# Fitting a two-helix minibinder to a glyoxalase-family protein

The starting design is a 63-residue minibinder with two helices. Its target is a glyoxalase/fosfomycin resistance/dioxygenase domain-containing protein from Xanthomonadaceae.

Target sequence: MHITPYLYFEGTCCAAFAHYQRVLGGELMLTTYAQMPPHAGSQVAIDAAAADLVMHVTLAGSDGPRLMGSDMPPGQRLQGAKPVSVGLGFDDTLEAERAYAALAEGGQVQMPFGETFWAEGFGMCTDRFGIQWLVNGRDRSL

Starting design: MSEEERDKELKEEMFKVYEEYYEAAKKDGDPEAILALMAILAFFFRALVRRRLRRRRRRRRRR

This is the structural model for those sequences.
Amino acid sequence: MHITPYLYFEGTCCAAFAHYQRVLGGELMLTTYAQMPPHAGSQVAIDAAAADLVMHVTLAGSDGPRLMGSDMPPGQRLQGAKPVSVGLGFDDTLEAERAYAALAEGGQVQMPFGETFWAEGFGMCTDRFGIQWLVNGRDRSL
Amino acid sequence: MSEEERDKELKEEMFKVYEEYYEAAKKDGDPEAILALMAILAFFFRALVRRRLRRRRRRRRRR
């Protein structure tokens, strides 16, 4: 079981993670909104508003992911939402499901725990104390 | 197909999913719907990162 914080930014994610890499070491693996291919979406919106906005970044060590982050999409703000969530990764999907259920009890479900194309199980909830959790079972063989 | 080509295909598939659901979430104006979509992306990209790190460990052990 691994715990990885996920940090939300409003345009400063790239600068923040460059700083974190300098302080903590490790490797950055980064994808921007501008890297999205122009098919169903607007090429103009991606080119202009998303040029430097980070869709996902991971700061990784030799032991795996250590810290994750992203910028809000163009034109979106946190609006009082907390800028941090806690990611849980399990090797055992049944253990992940049990943990998810316990965390969600008395709270709010944003995504029920279920299969995805990258994982045997994944869910998102806010617990009764207001903390957001992202729970992932075993990764599928991709 | 190489592991890198497969990573690219998976990322392109996720980009399509993101665009489809982002337009729907944006219409609602609900920041929680946007954060849910970002959480899906976060764990998808985490899975890609883990694939890459496992490949590097295998290469080191073969050397």

The binder's second helix lies across the target's strands, presenting Met38, Phe43, Phe45 and an arginine-rich tail. Its first helix sets Phe15 and Tyr18 against the region around target Met36 and Met55. All structures and binding effects here are computed rather than measured, and could be mistaken.

## The sheet face and its borders

The first mutant is p.Ala39Gly, in the second helix, where the alanine rests against target Met124 and Leu134. It ranks better and becomes the running best. The glycine only grazes those residues, along with target Tyr6 and Phe122. Glycine usually costs helix stability, but dropping the methyl group may let this helix settle more comfortably on the sheet.

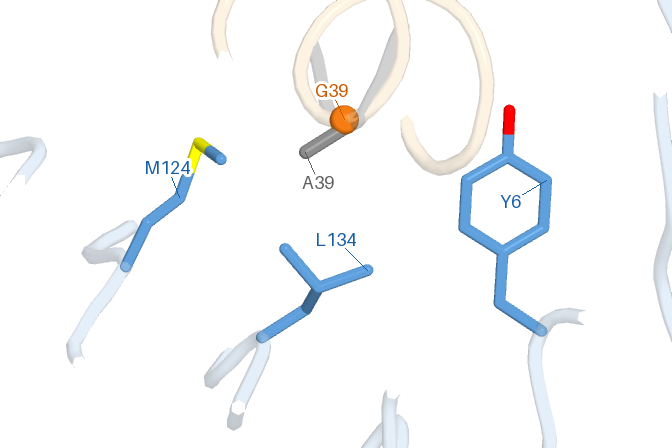
p.Ala39Gly near target Tyr6, Met124 and Leu134, with the old side chain gray, the new one orange and target residues blue. The close-ups each come from a single predicted structure, whose polar contacts are dashed; some don't hold up in repeat predictions, and the text doesn't count them.

Next comes p.Lys26Tyr + p.Leu53Asn. Binder Lys26 brushes target Gln76, while Leu53 lies against target Met29 and Gly64. The pair is predicted to be severely damaging, and no reliable bound arrangement emerges. Polar asparagine may suit the methionine contact poorly, though the bulky tyrosine could also be responsible.

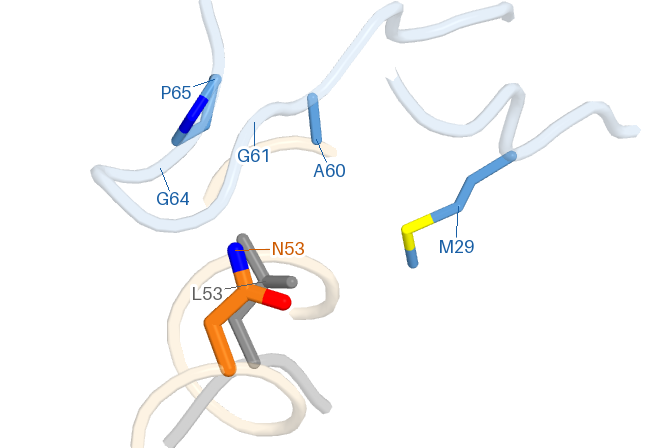
p.Leu53Asn beside target Met29, Gly64 and Pro65.

In p.Tyr18Met + p.Ala42Thr, the original tyrosine nestles among target Tyr33, Met36, Val44 and Met55, and the alanine meets target Tyr6. This mutant ranks far worse and cannot be placed with confidence. Losing the ring could leave a hollow, and a branched threonine could crowd the sheet.

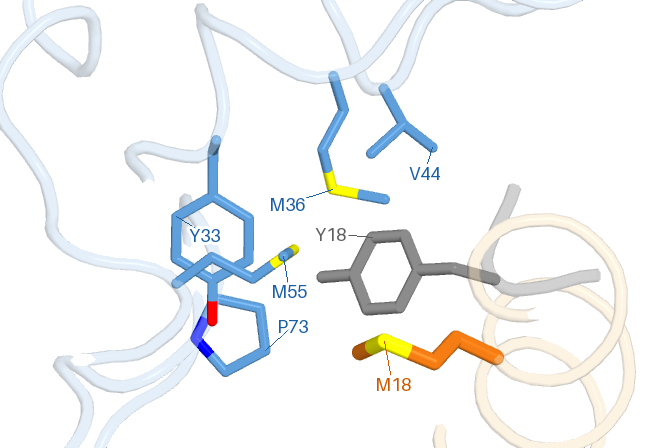
p.Tyr18Met among target Tyr33, Met36, Val44 and Met55.

p.Tyr18Leu + p.Arg57Met replaces the same tyrosine, plus a tail arginine that skims target Ser62. The result is a poorer predicted binder. Leucine reaches only target Met36, and the methionine finds no lasting partner. Both replacements for binder Tyr18 are consistent with a need for a broad ring, although neither is tested alone.

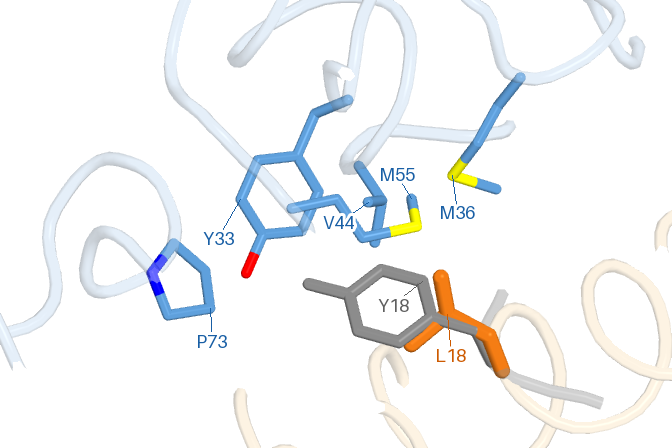
p.Tyr18Leu with target Tyr33, Met36, Val44 and Met55.

Binder Phe43 covers target Met68, Gly87, Leu88, Phe122, Leu134 and Asn136. Changing it with p.Phe43Met is predicted to be tolerated, leaving the rank about level, and the running best keeps phenylalanine. Methionine loses target Met68 and Leu88 but holds the rest. Meanwhile, binder Ala42 picks up Met68, and binder Arg46 and Arg54 bond to target Thr4 and Asp139, respectively. A flexible hydrophobic chain seems an adequate substitute.

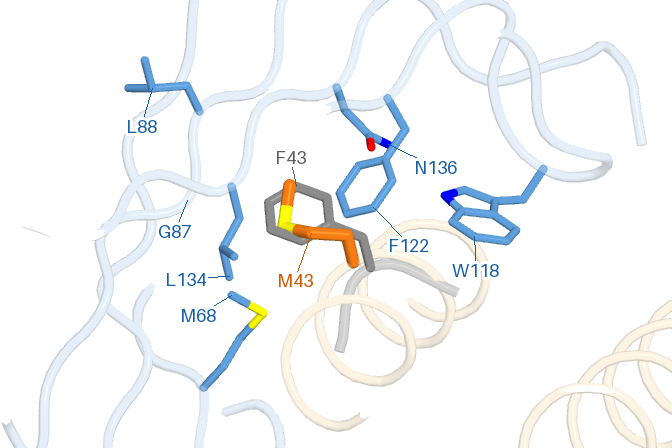
p.Phe43Met over target Gly87, Phe122, Leu134 and Asn136.

p.Pro31Asp + p.Arg46Glu alters a proline in light contact with target Gln79 and an arginine lying on target Pro65 and Met68. It ranks far worse, with no dependable placement on the target. Glutamate may be too short and too acidic to cover that largely nonpolar patch, but the aspartate's share is unknown.

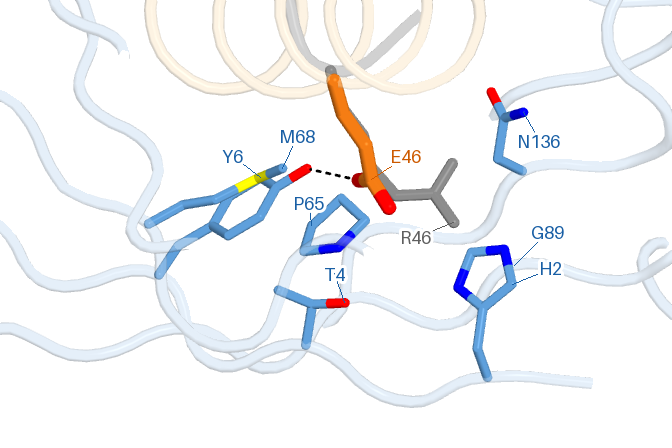
p.Arg46Glu near target Thr4, Pro65 and Met68.

## The His39 loop and the central contacts

In p.Glu19Gln + p.Val49Thr, the original glutamate lies against target Met36 and His39 and hydrogen-bonds to His39 and Ser42. The valine touches target Met29 and Thr58. This mutant ranks worse. Glutamine trades the Ser42 bond for one to the target's Pro37 backbone, while threonine keeps only Met29. Putting a hydroxyl in place of a packing methyl group may be the costly part.

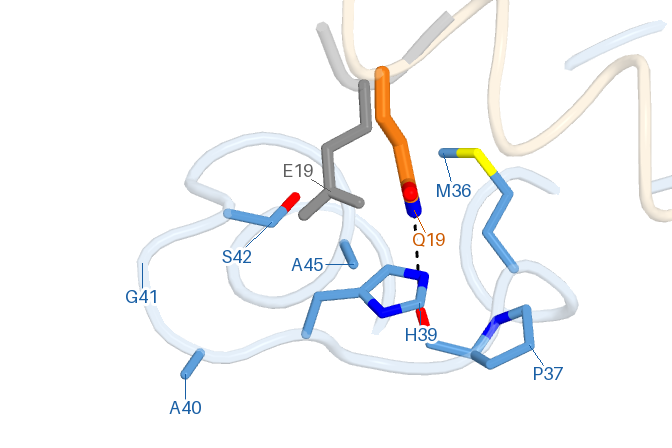
p.Glu19Gln beside target Met36, Pro37, His39 and Ser42.

p.Phe44Leu + p.Phe45Leu changes neighbouring rings. Binder Phe44 meets target Phe117 and Trp118, and binder Phe45 meets target Thr31, Met55 and His56. Predicted binding is much poorer, and the complex has no trustworthy arrangement. Leucines probably cannot span the same surfaces, though either ring might account for the loss.

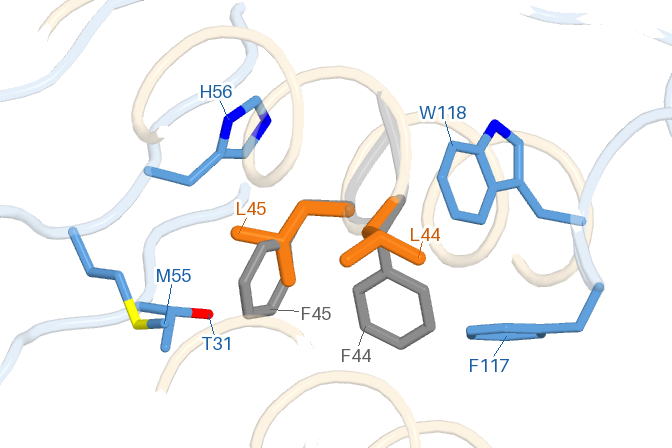
p.Phe44Leu + p.Phe45Leu with target Thr31, Met55, His56, Phe117 and Trp118.

p.Glu19Gln + p.Leu41Val again replaces the glutamate at the target's His39 loop, now together with a leucine touching target Met55. The combination is predicted to be advantageous, and both mutations join the running best. Glutamine bonds to the target's Pro37 backbone, valine still reaches Met55, and binder Lys11 gains contact with target Thr31. The shorter valine may let neighbouring side chains fit more easily.

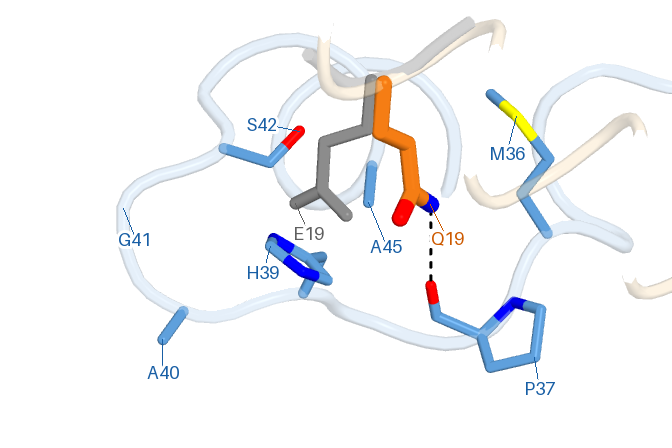
p.Glu19Gln with target Met36, Pro37 and His39.

p.Gln19Glu reverses one of those mutations, removing the glutamine that touches target Met36 and His39 and bonds to the Pro37 backbone. The rank is essentially unchanged, so glutamine stays. Glutamate keeps the packing and bonds to target Ser42 instead. Since either residue serves, p.Leu41Val probably supplies the preceding gain, and p.Val49Thr is the likelier cause of the earlier loss.

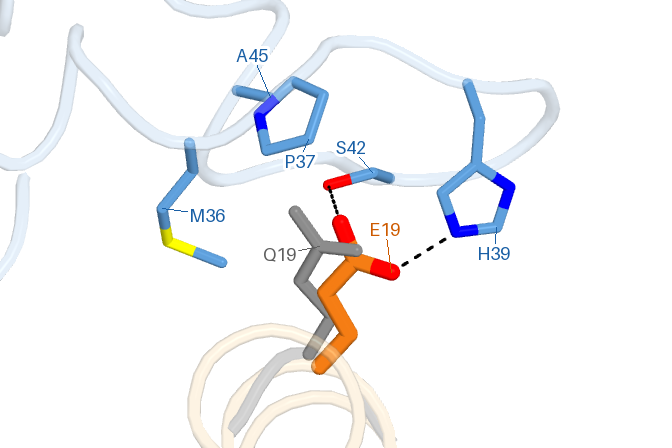
p.Gln19Glu near target Met36, His39 and Ser42.

## Across the sheet and along its rims

In p.Arg46Trp + p.Arg51Val, the first arginine rests on target Met68 and the second only brushes target Leu142. The mutant ranks far worse. Tryptophan spreads over target His2, Thr4, Pro65, Met68 and Gly87 through Gly89, and valine sits against Leu142. However, binder Phe43 loses target Met68, Phe45 loses target Met55, and Lys11 loses target Thr31. The large ring may wedge its neighbours away, although the valine cannot be excluded.

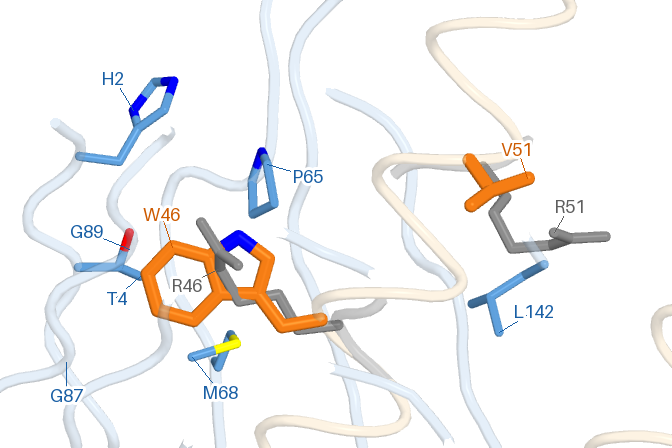
p.Arg46Trp + p.Arg51Val with target His2, Thr4, Pro65, Met68 and Leu142.

p.Phe43Glu replaces the ring covering target Met68, Gly87, Phe122, Leu134 and Asn136. It is predicted to be damaging. Glutamate retains Phe122, Leu134 and Asn136 but no longer reaches Met68 or Gly87. Given that methionine is tolerated here, the likely problem is placing a charge against a mostly hydrophobic surface.

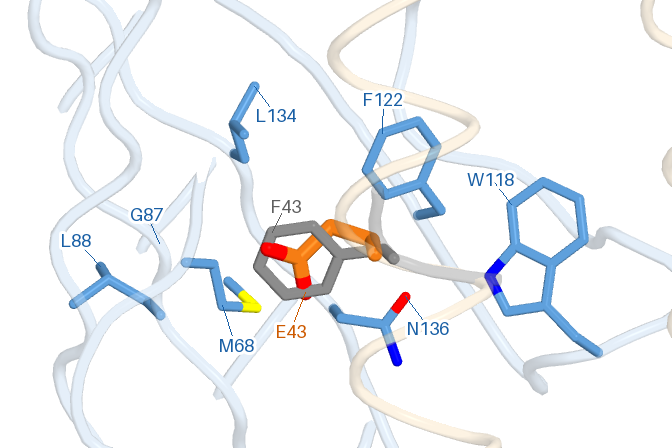
p.Phe43Glu over target Met68, Gly87, Phe122 and Leu134.

p.Pro31Gln + p.Ala36Arg changes residues early in the second helix that make only glancing contact, with target Gln79 and Met124 respectively. This is a better predicted binder and becomes the running best. Glutamine hydrogen-bonds to the target's Arg77 backbone and touches Gln79, while arginine extends over target Gln110 and Met124. Some contacts shift elsewhere, with binder Lys16 gaining target His39 and binder Met14 losing target Trp118. Longer polar side chains seem to suit this rim, though their contributions cannot be separated.

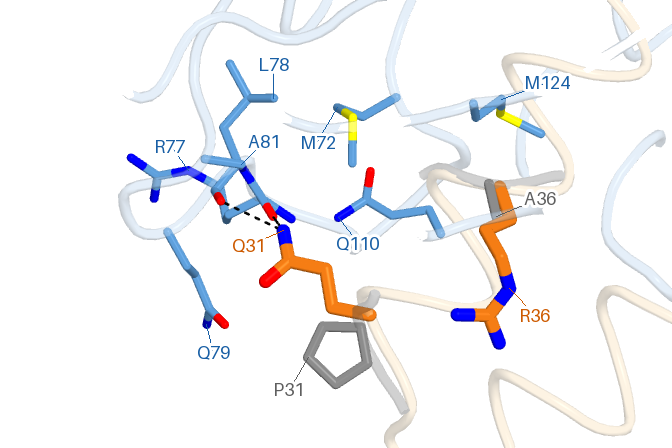
p.Pro31Gln + p.Ala36Arg with target Arg77, Gln79, Gln110 and Met124.

In p.Ile40Leu + p.Phe43Met, the isoleucine touches target Met111 and Trp118, and the phenylalanine covers its patch around target Phe122, now including Trp118. The pair ranks worse. Leucine adds Phe122, methionine gives up target Met68 and Trp118, and the first helix loses bonds to target His39 and Ser42. Methionine alone is tolerated in an earlier background, so the leucine or the combination may be at fault.

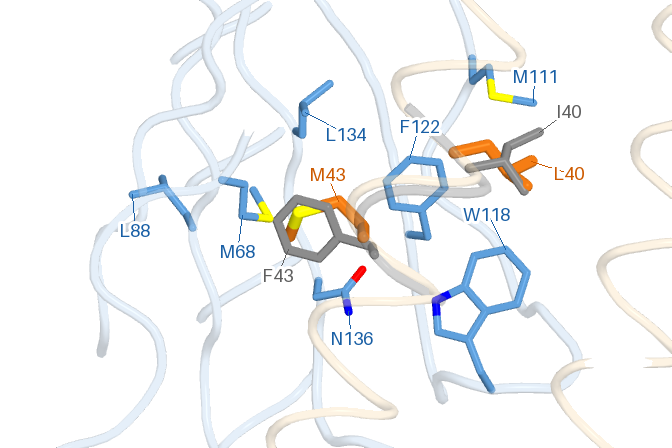
p.Ile40Leu + p.Phe43Met with target Met68, Met111, Trp118 and Phe122.

p.Arg6Lys + p.Phe15Pro lies in the first helix. The arginine bonds to the target's Leu142 backbone, and the phenylalanine sits among target Thr31, Met36, Pro37 and Met55. The predicted damage is large. Lysine has no steady partner, proline touches only target Pro37 and His39, and binder Gln19 loses target Met36. Proline removes both a ring and a backbone hydrogen-bond donor, so it probably disturbs the helix as well as its packing.

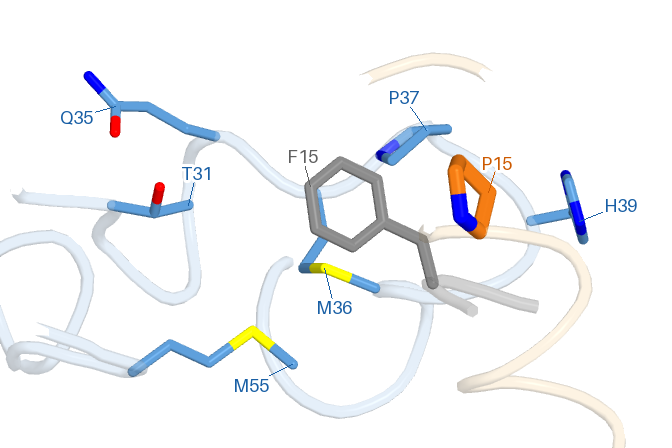
p.Phe15Pro among target Thr31, Met36, Pro37 and Met55.

p.Arg46Tyr + p.Ala47Glu replaces the arginine on target Pro65 and Met68 and an alanine touching target Trp118. It ranks better, and both mutations are kept. Tyrosine hydrogen-bonds to target His2 and covers Thr4, Pro65, Met68 and Gly89, while glutamate lies against target Asp139. Tyrosine may fill the site without tryptophan's bulk, but the credit belongs to the pair. Proximity to another acidic residue does not explain any benefit from the glutamate.

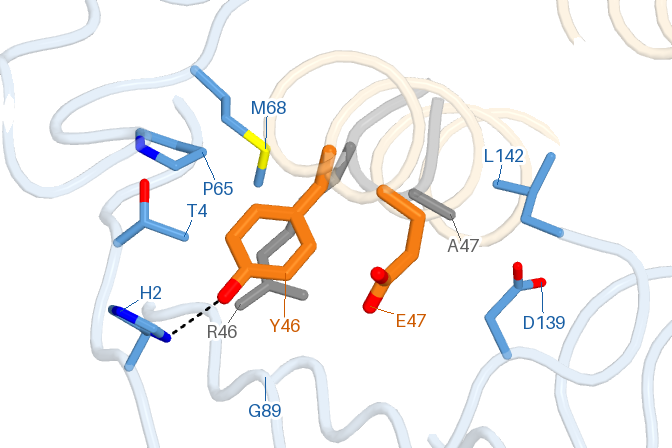
p.Arg46Tyr + p.Ala47Glu with target His2, Thr4, Pro65, Met68 and Asp139.

## The assembled interface

The best design overall carries p.Glu19Gln + p.Pro31Gln + p.Ala36Arg + p.Ala39Gly + p.Leu41Val + p.Arg46Tyr + p.Ala47Glu. It ranks far better than the start, and its interface is predicted with confidence.

Final design: MSEEERDKELKEEMFKVYQEYYEAAKKDGDQEAILRLMGIVAFFFYELVRRRLRRRRRRRRRR

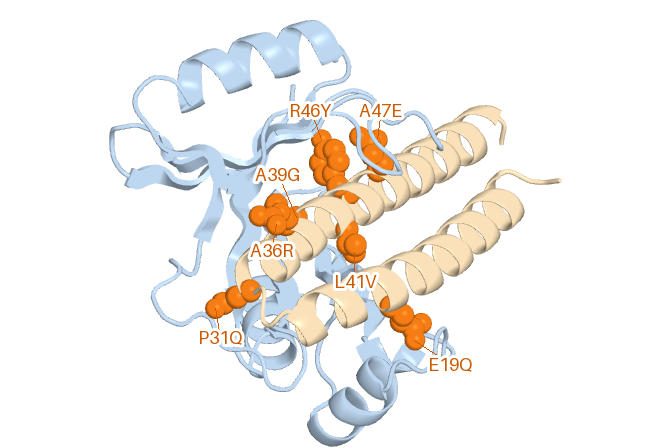
The final complex, with the target pale blue, the binder pale orange and side chains that differ from the start as orange spheres.

## What this target wants

The predictions favor an aromatic framework. Binder Phe15 and Tyr18 cover target Met36 and Met55, Phe44 meets target Trp118, and Phe45 meets target Thr31 and His56, though the evidence for these rings comes from paired mutations. Binder position 43 calls for a hydrophobic side chain, either phenylalanine or methionine. Smaller residues appear to help nearby: glycine at binder position 39 and probably valine at 41.

Around that core, the predictions favor binder Gln31 with Arg36 and Tyr46 with Glu47, while position 19 accepts glutamine or glutamate. Binder Ile40, Val49 and Leu53 look worth retaining. The changes to avoid are a negative charge at binder position 43 and, less certainly, proline at 15, smaller replacements for the other framework rings, and glutamate or tryptophan at 46.